# Fitting an antibody to a Solirubrobacter ester cyclase

This site on a Solirubrobacter ester cyclase posed a mixed chemical problem: methionine, phenylalanine and prolines lay among charged arginines and aspartates. A binder had to cover the greasy surfaces while offering partners to the charges it shielded from water.

Target: MTNTALVHRYLEAWNTGDLDAFDALIAPDYVNHSPGLPDPQPGPEGLKPIVAAMRRDTPDLRFELLRIVDGGDHVCVHTRVHPFNALQMQIERIHDDQIAEHWRVTQP

Starting antibody Fv: VH: QVQLQQSAAELARPGASVKMSCKASGYTITNIVIHWVKQRPGQGLEWIGYIDLSDGEAEYNQNFKDKTTLTADKSSSTAYMQLNSLTSEDSAVYYCARNIFLMSPSYWGQGTLVTVSA VL: DIVLTQSPASLAVSLGQRATISCRASESAGGDFFFGMNWFQQTPGQPPKLLIYGAHFLASGVPARFSGSGSGTDFSLNIHPMEEDDTAMYFCQQKSLTSITFGGGTKLEIK

Folding the sequences together gives this model.
Amino acid sequence: MTNTALVHRYLEAWNTGDLDAFDALIAPDYVNHSPGLPDPQPGPEGLKPIVAAMRRDTPDLRFELLRIVDGGDHVCVHTRVHPFNALQMQIERIHDDQIAEHWRVTQP
Amino acid sequence: QVQLQQSAAELARPGASVKMSCKASGYTITNIVIHWVKQRPGQGLEWIGYIDLSDGEAEYNQNFKDKTTLTADKSSSTAYMQLNSLTSEDSAVYYCARNIFLMSPSYWGQGTLVTVSA
Amino acid sequence: DIVLTQSPASLAVSLGQRATISCRASESAGGDFFFGMNWFQQTPGQPPKLLIYGAHFLASGVPARFSGSGSGTDFSLNIHPMEEDDTAMYFCQQKSLTSITFGGGTKLEIK
């Protein structure tokens, strides 16, 4: 699977709430550097509760893909976050065709 | 647009229970999570908990676990909060709210005043 | 749970001047868009109104004279210029995956 295809499937899982899809997309040792997380489990089991909670709070949450820059072992992703109309940049570290590490910043 | 309508003010004695309601309505409501917030007169806000109207799942602030019971009626899009073993410290306005975390504008009910007097 | 301490408890500011309200968290409250420090305005007899979310983001319909700043444990709300309609109670509120807490409030008045 290409890094671009992996990112598309990752965003689709977020946008639809398909939590089971993360089992294939997220590395077992996945590290999420987003703030406000009280020491989450590594891997998909640390991510799924976050996605579920955010979608429960904001059911029409949707990440619109604007740009992908594929750097091989790291992918930069530019998104628009609905319904807030906010812009985000994300960096995804890729290992063995899975997302192993995640950073995010949001433009005010 | 989303509206939250709360039940009328309650006057109660110490030791009693009261049950209040929060009815959600609006054209864009698909999944409804209702938060409850306490405010004593002239004082700050305390988060009580939330209930998801779609499945009846509730989460509580630890400080309110023994004081409150959150329930829901999905068919009427109504959340309920029961306050037990009332004391004067429970005299407050109780708000229901939706989207108080991520969304702007926030949707808040008008509040239900509970007065506990001996 | 994260304890939020607001200061001052009461503040009087002349029209046209800057009002600054502080909120200190007992542990890092982040500055993330989704999980972070929010600010609410409340006029008497009304429910709270969201002003700032994620520490820095202005809520829809809120005038640009409101701004938020801070990260980690120290956050502030700024109002500049102060207008008569800004007389209200102001509350900070943190949201994390596991907790939601509010500050004790700051009463802001014209002086």

All structures and binding outcomes here were computed predictions, not measurements. Numbering is sequential along each chain; binder residues are marked VH or VL, and unmarked residues belong to the target.

Initially, VL F33, VL F34 and VL F35 in CDR-L1 covered a patch including target M54, V81 and F84. Salt bridges joined VH D52 and VH E57 to R56, VL D32 to R104, and VL K95 to D57.

## 1. VL G30->N/F35->K

The VL G30->N/F35->K variant was predicted to bind less avidly than the starting design, which was retained. VL F35 had rested against target M54, while VL G30 had no stable contact. The variant could not be placed reliably. A charge beside methionine was a plausible cost, though losing glycine's flexibility may also have mattered.

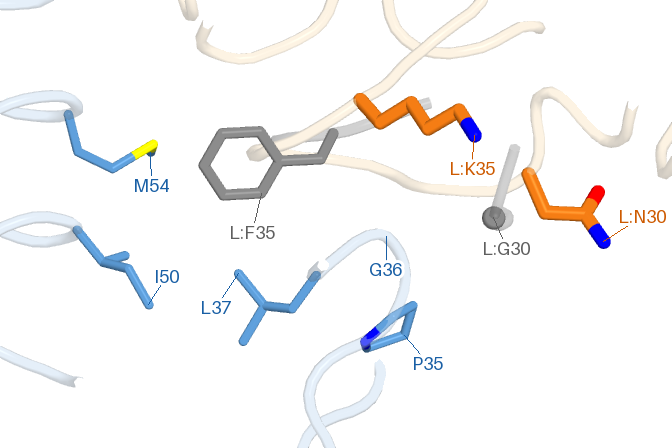
VL G30->N/F35->K near target P35, I50 and M54, with old side chains gray, new ones orange and target residues blue. In every panel, a dashed line is a polar contact in that particular model; the text counts only contacts that most of the models share.

## 2. VH F101->I / VL S96->R

In a word, the prediction for VH F101->I / VL S96->R was better. VL R96 reached target P38, whereas serine had lacked a steady partner; VH I101 only grazed D57, as phenylalanine had. VL L97 gained packing against L37, P49 and A53, although contacts with F84 and P35 were lost elsewhere. Closer seating of CDR-L3 may have explained the gain. Both mutations were carried forward.

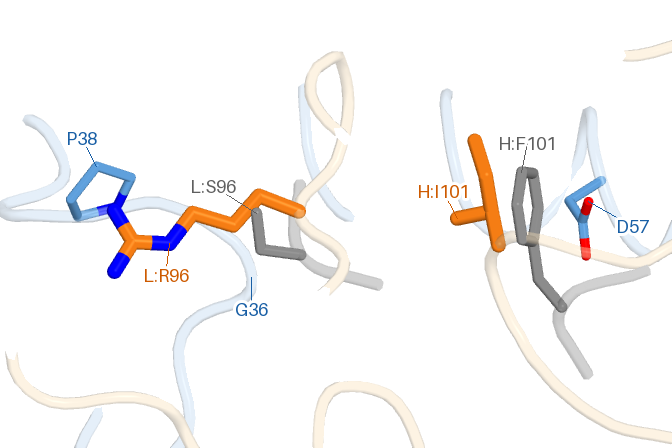
VH F101->I / VL S96->R with target G36, P38 and D57.

## 3. VH E57->L/L102->Y / VL F35->I/L97->D

Modelling VH E57->L/L102->Y / VL F35->I/L97->D suggested far poorer binding than the best design so far. VH E57 had been peripheral, but VH L102 and VL F35 had covered target M54, and VL L97 had lain against L37, P49, I50 and A53. No dependable pose emerged. Burying aspartate on that nonpolar surface was one likely penalty.

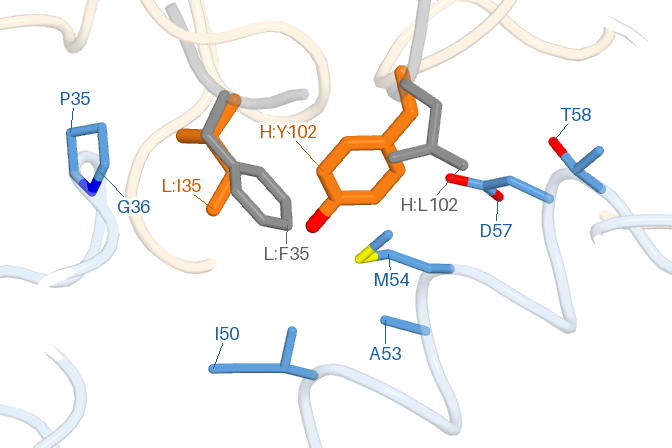
VH L102->Y / VL F35->I with target I50, M54 and D57.

## 4. VL F34->V/F57->T

The VL F34->V/F57->T variant was expected to bind far less avidly than the best design so far. VL F34 had nestled among target M54, F63, V81 and R104, and VL F57 against T106 and P108. The new arrangement was uncertain, but short, branched side chains probably could not span the space those rings had filled.

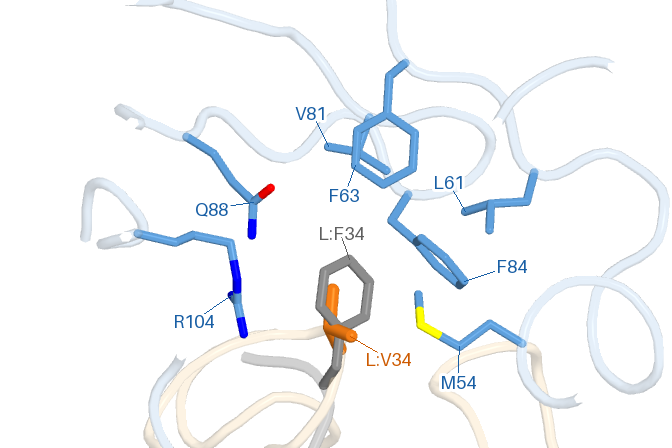
VL F34->V with target M54, F63, V81 and R104.

## 5. VH I32->Y/N99->L/M103->P / VL F57->Y

The computed verdict on VH I32->Y/N99->L/M103->P / VL F57->Y was better. VH Y32 made a new contact with target P59, while VH L99 gave up faint contacts with D57 and T58. VH P103 stayed on F84, and VL Y57 kept P108 but left T106. Elsewhere, VH Y50 gained a hydrogen bond to R56. Ring packing on proline or a stiffer CDR-H3 could have helped. All four mutations were kept.

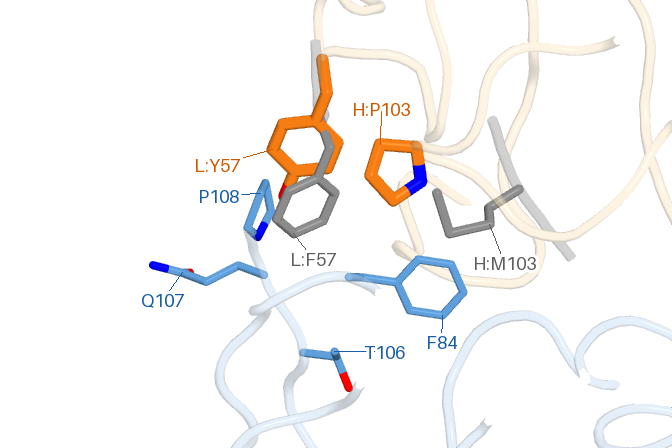
VH M103->P / VL F57->Y with target F84, T106 and P108.

## 6. VH L102->G / VL D32->T/F33->W

Modelling VH L102->G / VL D32->T/F33->W suggested much poorer binding than the best design so far. VL T32 lost aspartate's salt bridge to target R104 and its packing on P35. VL W33 reached V81 but left A86 and P108, and the pose shifted. VH G102 still skimmed F84. Lost charge pairing and an oversized ring were both plausible causes.

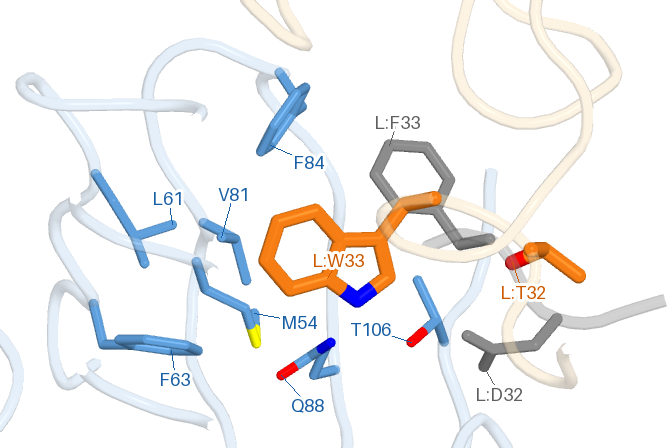
VL D32->T/F33->W with target V81, F84 and T106.

## 7. VH N31->S / VL F34->Y

The VH N31->S / VL F34->Y variant was predicted to bind less avidly than the best design so far. VH S31 stayed on target P59. VL Y34 kept M54, R104 and T106 and added a hydrogen bond to Q88, while VH Y50 lost its bond to R56. The new bond may not have repaid the cost of stripping water from the hydroxyl.

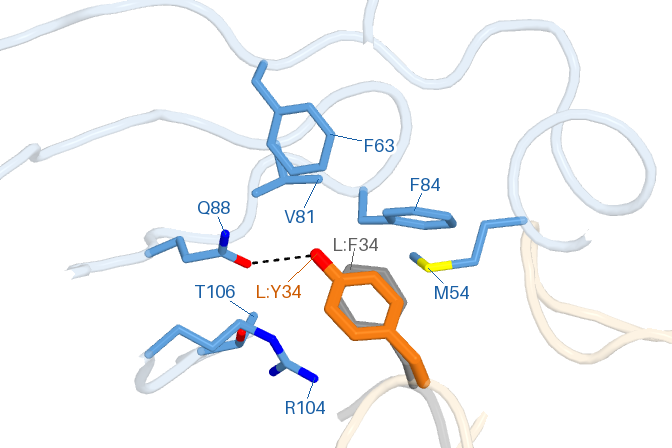
VL F34->Y with target M54, Q88 and R104.

## 8. VH I100->T/S104->P / VL F34->W/Y57->G

In brief, VH I100->T/S104->P / VL F34->W/Y57->G was predicted to be far worse. VL W34 added packing on target L61, F63 and V81 and hydrogen bonds to Q88 and T106. However, VL G57 abandoned P108 and VH P104 lost a light touch on F84; VH T100 still grazed D57. Crowding, lost packing or altered loop shape may have outweighed tryptophan's extra contacts.

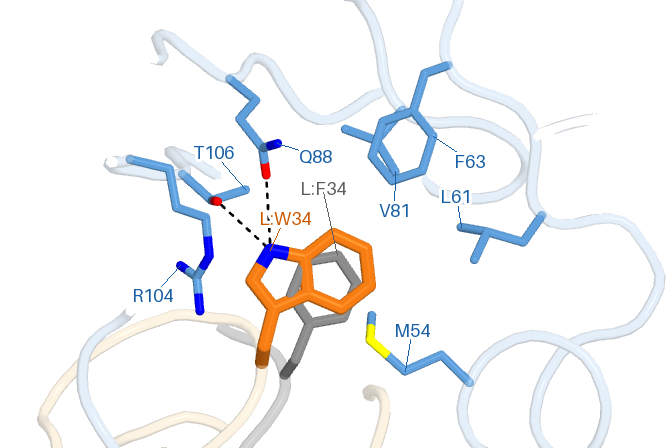
VL F34->W with target L61, F63, Q88 and T106.

## 9. VH I100->H/P103->I / VL F34->W/L97->F

Modelling VH I100->H/P103->I / VL F34->W/L97->F pointed to far poorer binding. VH H100 moved onto target F84, where VH I103 also packed. VL W34 again made extensive contacts, and VL F97 added L37 to I50 and A53. These contacts did not explain the decline, though strain from larger side chains was possible.

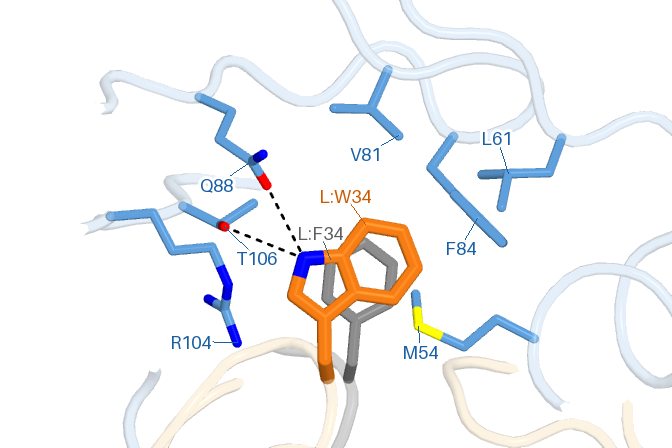
VL F34->W with target M54, V81 and F84.

## 10. VH Y50->W / VL F34->D/R96->Y/L97->P

The VH Y50->W / VL F34->D/R96->Y/L97->P variant was expected to bind much less avidly than the best design so far. It removed the hydroxyl bonded to target R56, the ring on M54, the arginine near P38 and the leucine on I50 and A53. No trustworthy pose resulted. Aspartate seemed especially ill suited to the largely hydrophobic pocket around M54.

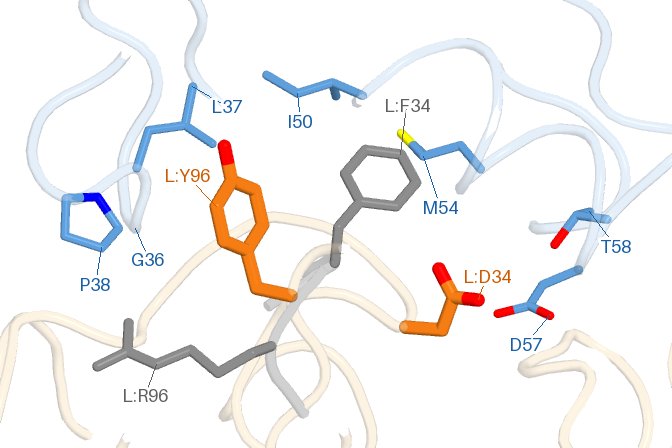
VL F34->D/R96->Y with target G36, P38 and M54.

## 11. VH I101->T/L102->N / VL F33->V/Y57->M

The computed verdict on VH I101->T/L102->N / VL F33->V/Y57->M was far worse. VL F33 had spanned target F84, A86, T106 and P108, but valine retained only F84. VH T101 loosened from D57, while VL M57 kept P108. VH N102 gained packing on T58, P83 and F84, apparently too little to offset the losses.

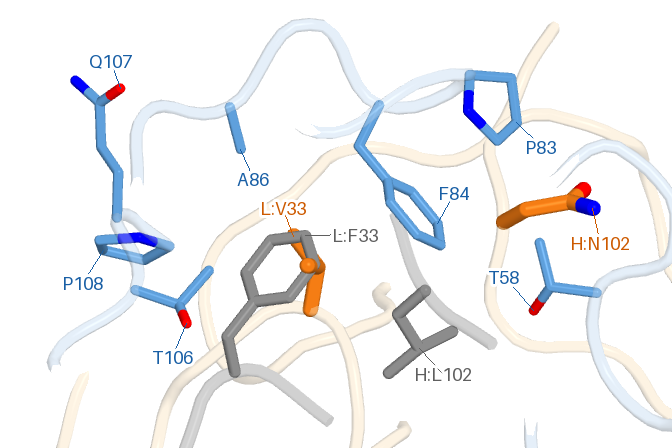
VH L102->N / VL F33->V with target T58, F84 and A86.

## 12. VL F34->Y/K95->R

Modelling VL F34->Y/K95->R suggested poorer binding than the best design so far. VL R95 preserved lysine's salt bridge to target D57, and VL Y34 kept its packing while again bonding to Q88. No lost contact explained the result, leaving hydroxyl burial as a possible cause.

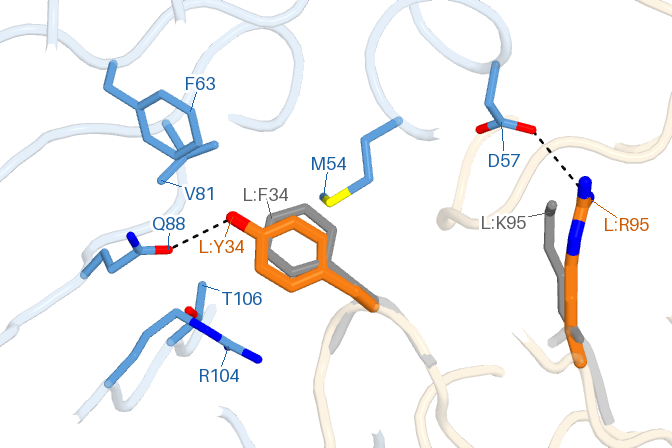
VL F34->Y/K95->R with target M54, D57 and Q88.

## 13. VH L102->R / VL L97->S

The VH L102->R / VL L97->S variant was predicted to bind far less avidly than the best design so far. VL L97 had covered target I50 and A53, while VH L102 had brushed F84. The variant's placement was unreliable. Serine was probably too small and polar for that helix face, and arginine may have put an unpaired charge near F84.

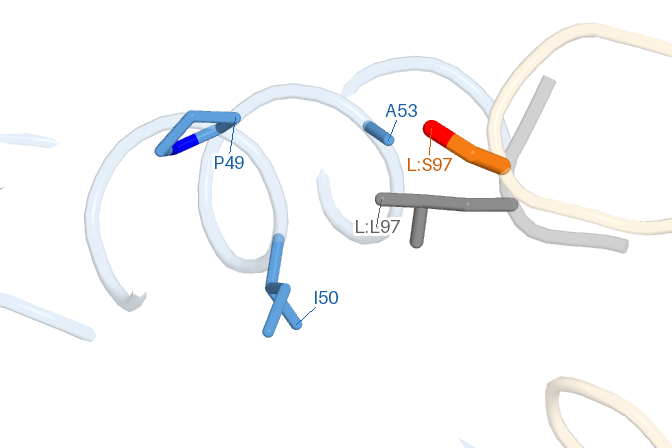
VL L97->S with target P49, I50 and A53.

## 14. VH T30->I/S104->I / VL K95->R

In a word, the prediction for VH T30->I/S104->I / VL K95->R was better. VH I104 packed against target F84, which serine had only skimmed, and VL R95 added packing to its salt bridge with D57. VH I30 edged toward P59, and neighbouring VH N31 bonded to the D57 backbone. These gains apparently outweighed VH Y32 leaving P59 and VH Y50 losing its hydrogen bond. All three mutations were kept.

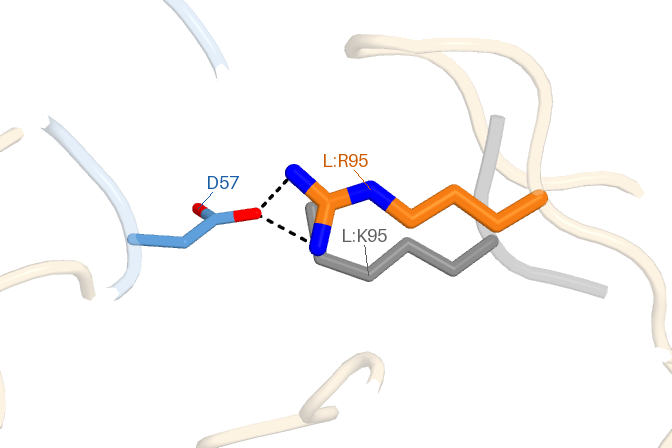
VL K95->R with target D57.

## 15. VL G30->S/F34->Y/L97->I

Modelling VL G30->S/F34->Y/L97->I suggested poorer binding than the best design so far. VL S30 remained marginal near target G36, VL Y34 again bonded to Q88, and VL I97 kept I50 and A53 but lost P49. Either the added ring hydroxyl or isoleucine's different branching could have hurt.

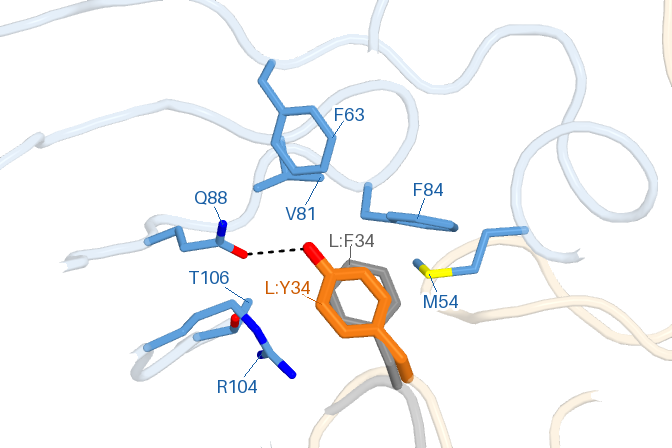
VL F34->Y with target M54, Q88 and T106.

## 16. VH N31->S / VL G30->S/F34->Y

The VH N31->S / VL G30->S/F34->Y variant was expected to bind less avidly than the best design so far. VH S31 kept the bond to the target D57 backbone but lost packing on D57 and P59. VL S30 gained a backbone hydrogen bond with G36. VL Y34 stayed on M54 and bonded to D57, leaving R104 and T106. Trading packing for hydrogen bonds seemed unprofitable here.

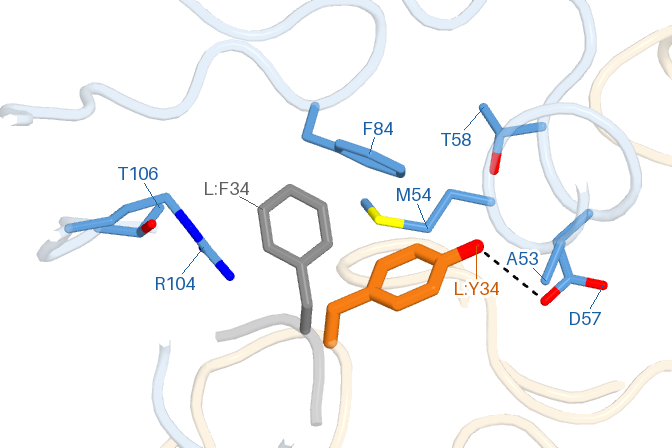
VL F34->Y with target M54, D57 and R104.

## What the target asked of a binder

Variant 14 was the overall best, combining the mutations of variants 2, 5 and 14. It had a confidently modelled interface and was predicted to bind far better than the start.

Final design: VH: QVQLQQSAAELARPGASVKMSCKASGYTIINYVIHWVKQRPGQGLEWIGYIDLSDGEAEYNQNFKDKTTLTADKSSSTAYMQLNSLTSEDSAVYYCARLIILPIPSYWGQGTLVTVSA VL: DIVLTQSPASLAVSLGQRATISCRASESAGGDFFFGMNWFQQTPGQPPKLLIYGAHYLASGVPARFSGSGSGTDFSLNIHPMEEDDTAMYFCQQRRLTSITFGGGTKLEIK

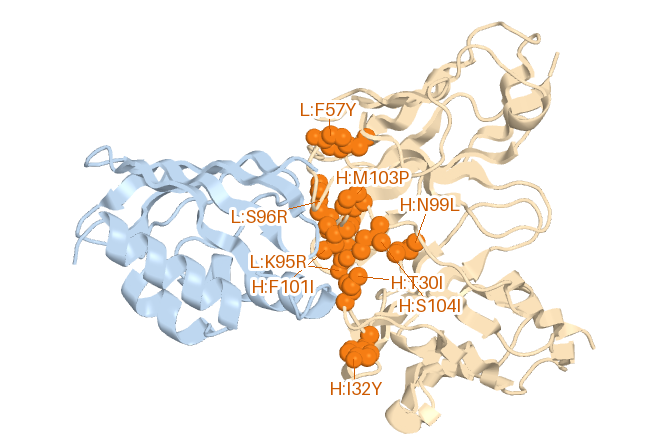
The final complex, with the target pale blue, the binder pale orange and side chains differing from the start as orange spheres.

Mutations always came in groups, so preferences at single positions remained inferences. The predictions favored a hydrophobic core: VL F33 across target F84, A86 and P108, VL F34 and VL F35 around M54, and VL L97 on P49, I50 and A53. Aliphatic VH I104 on F84 and aromatic VL Y57 on P108 extended it.

Around that core, they favored complementary charges, with VH D52 and VH D55 facing R56, VL D32 facing R104, and VL R95 facing D57. VH N31 supplied a bond to the target backbone, and the long VL R96 reached P38.

The predictions disfavored variants that shrank, enlarged or charged the core side chains, or replaced VH L102. Every variant replacing VL F34 fared worse, even when tyrosine or tryptophan added hydrogen bonds, so plain phenylalanine remained the favored choice there.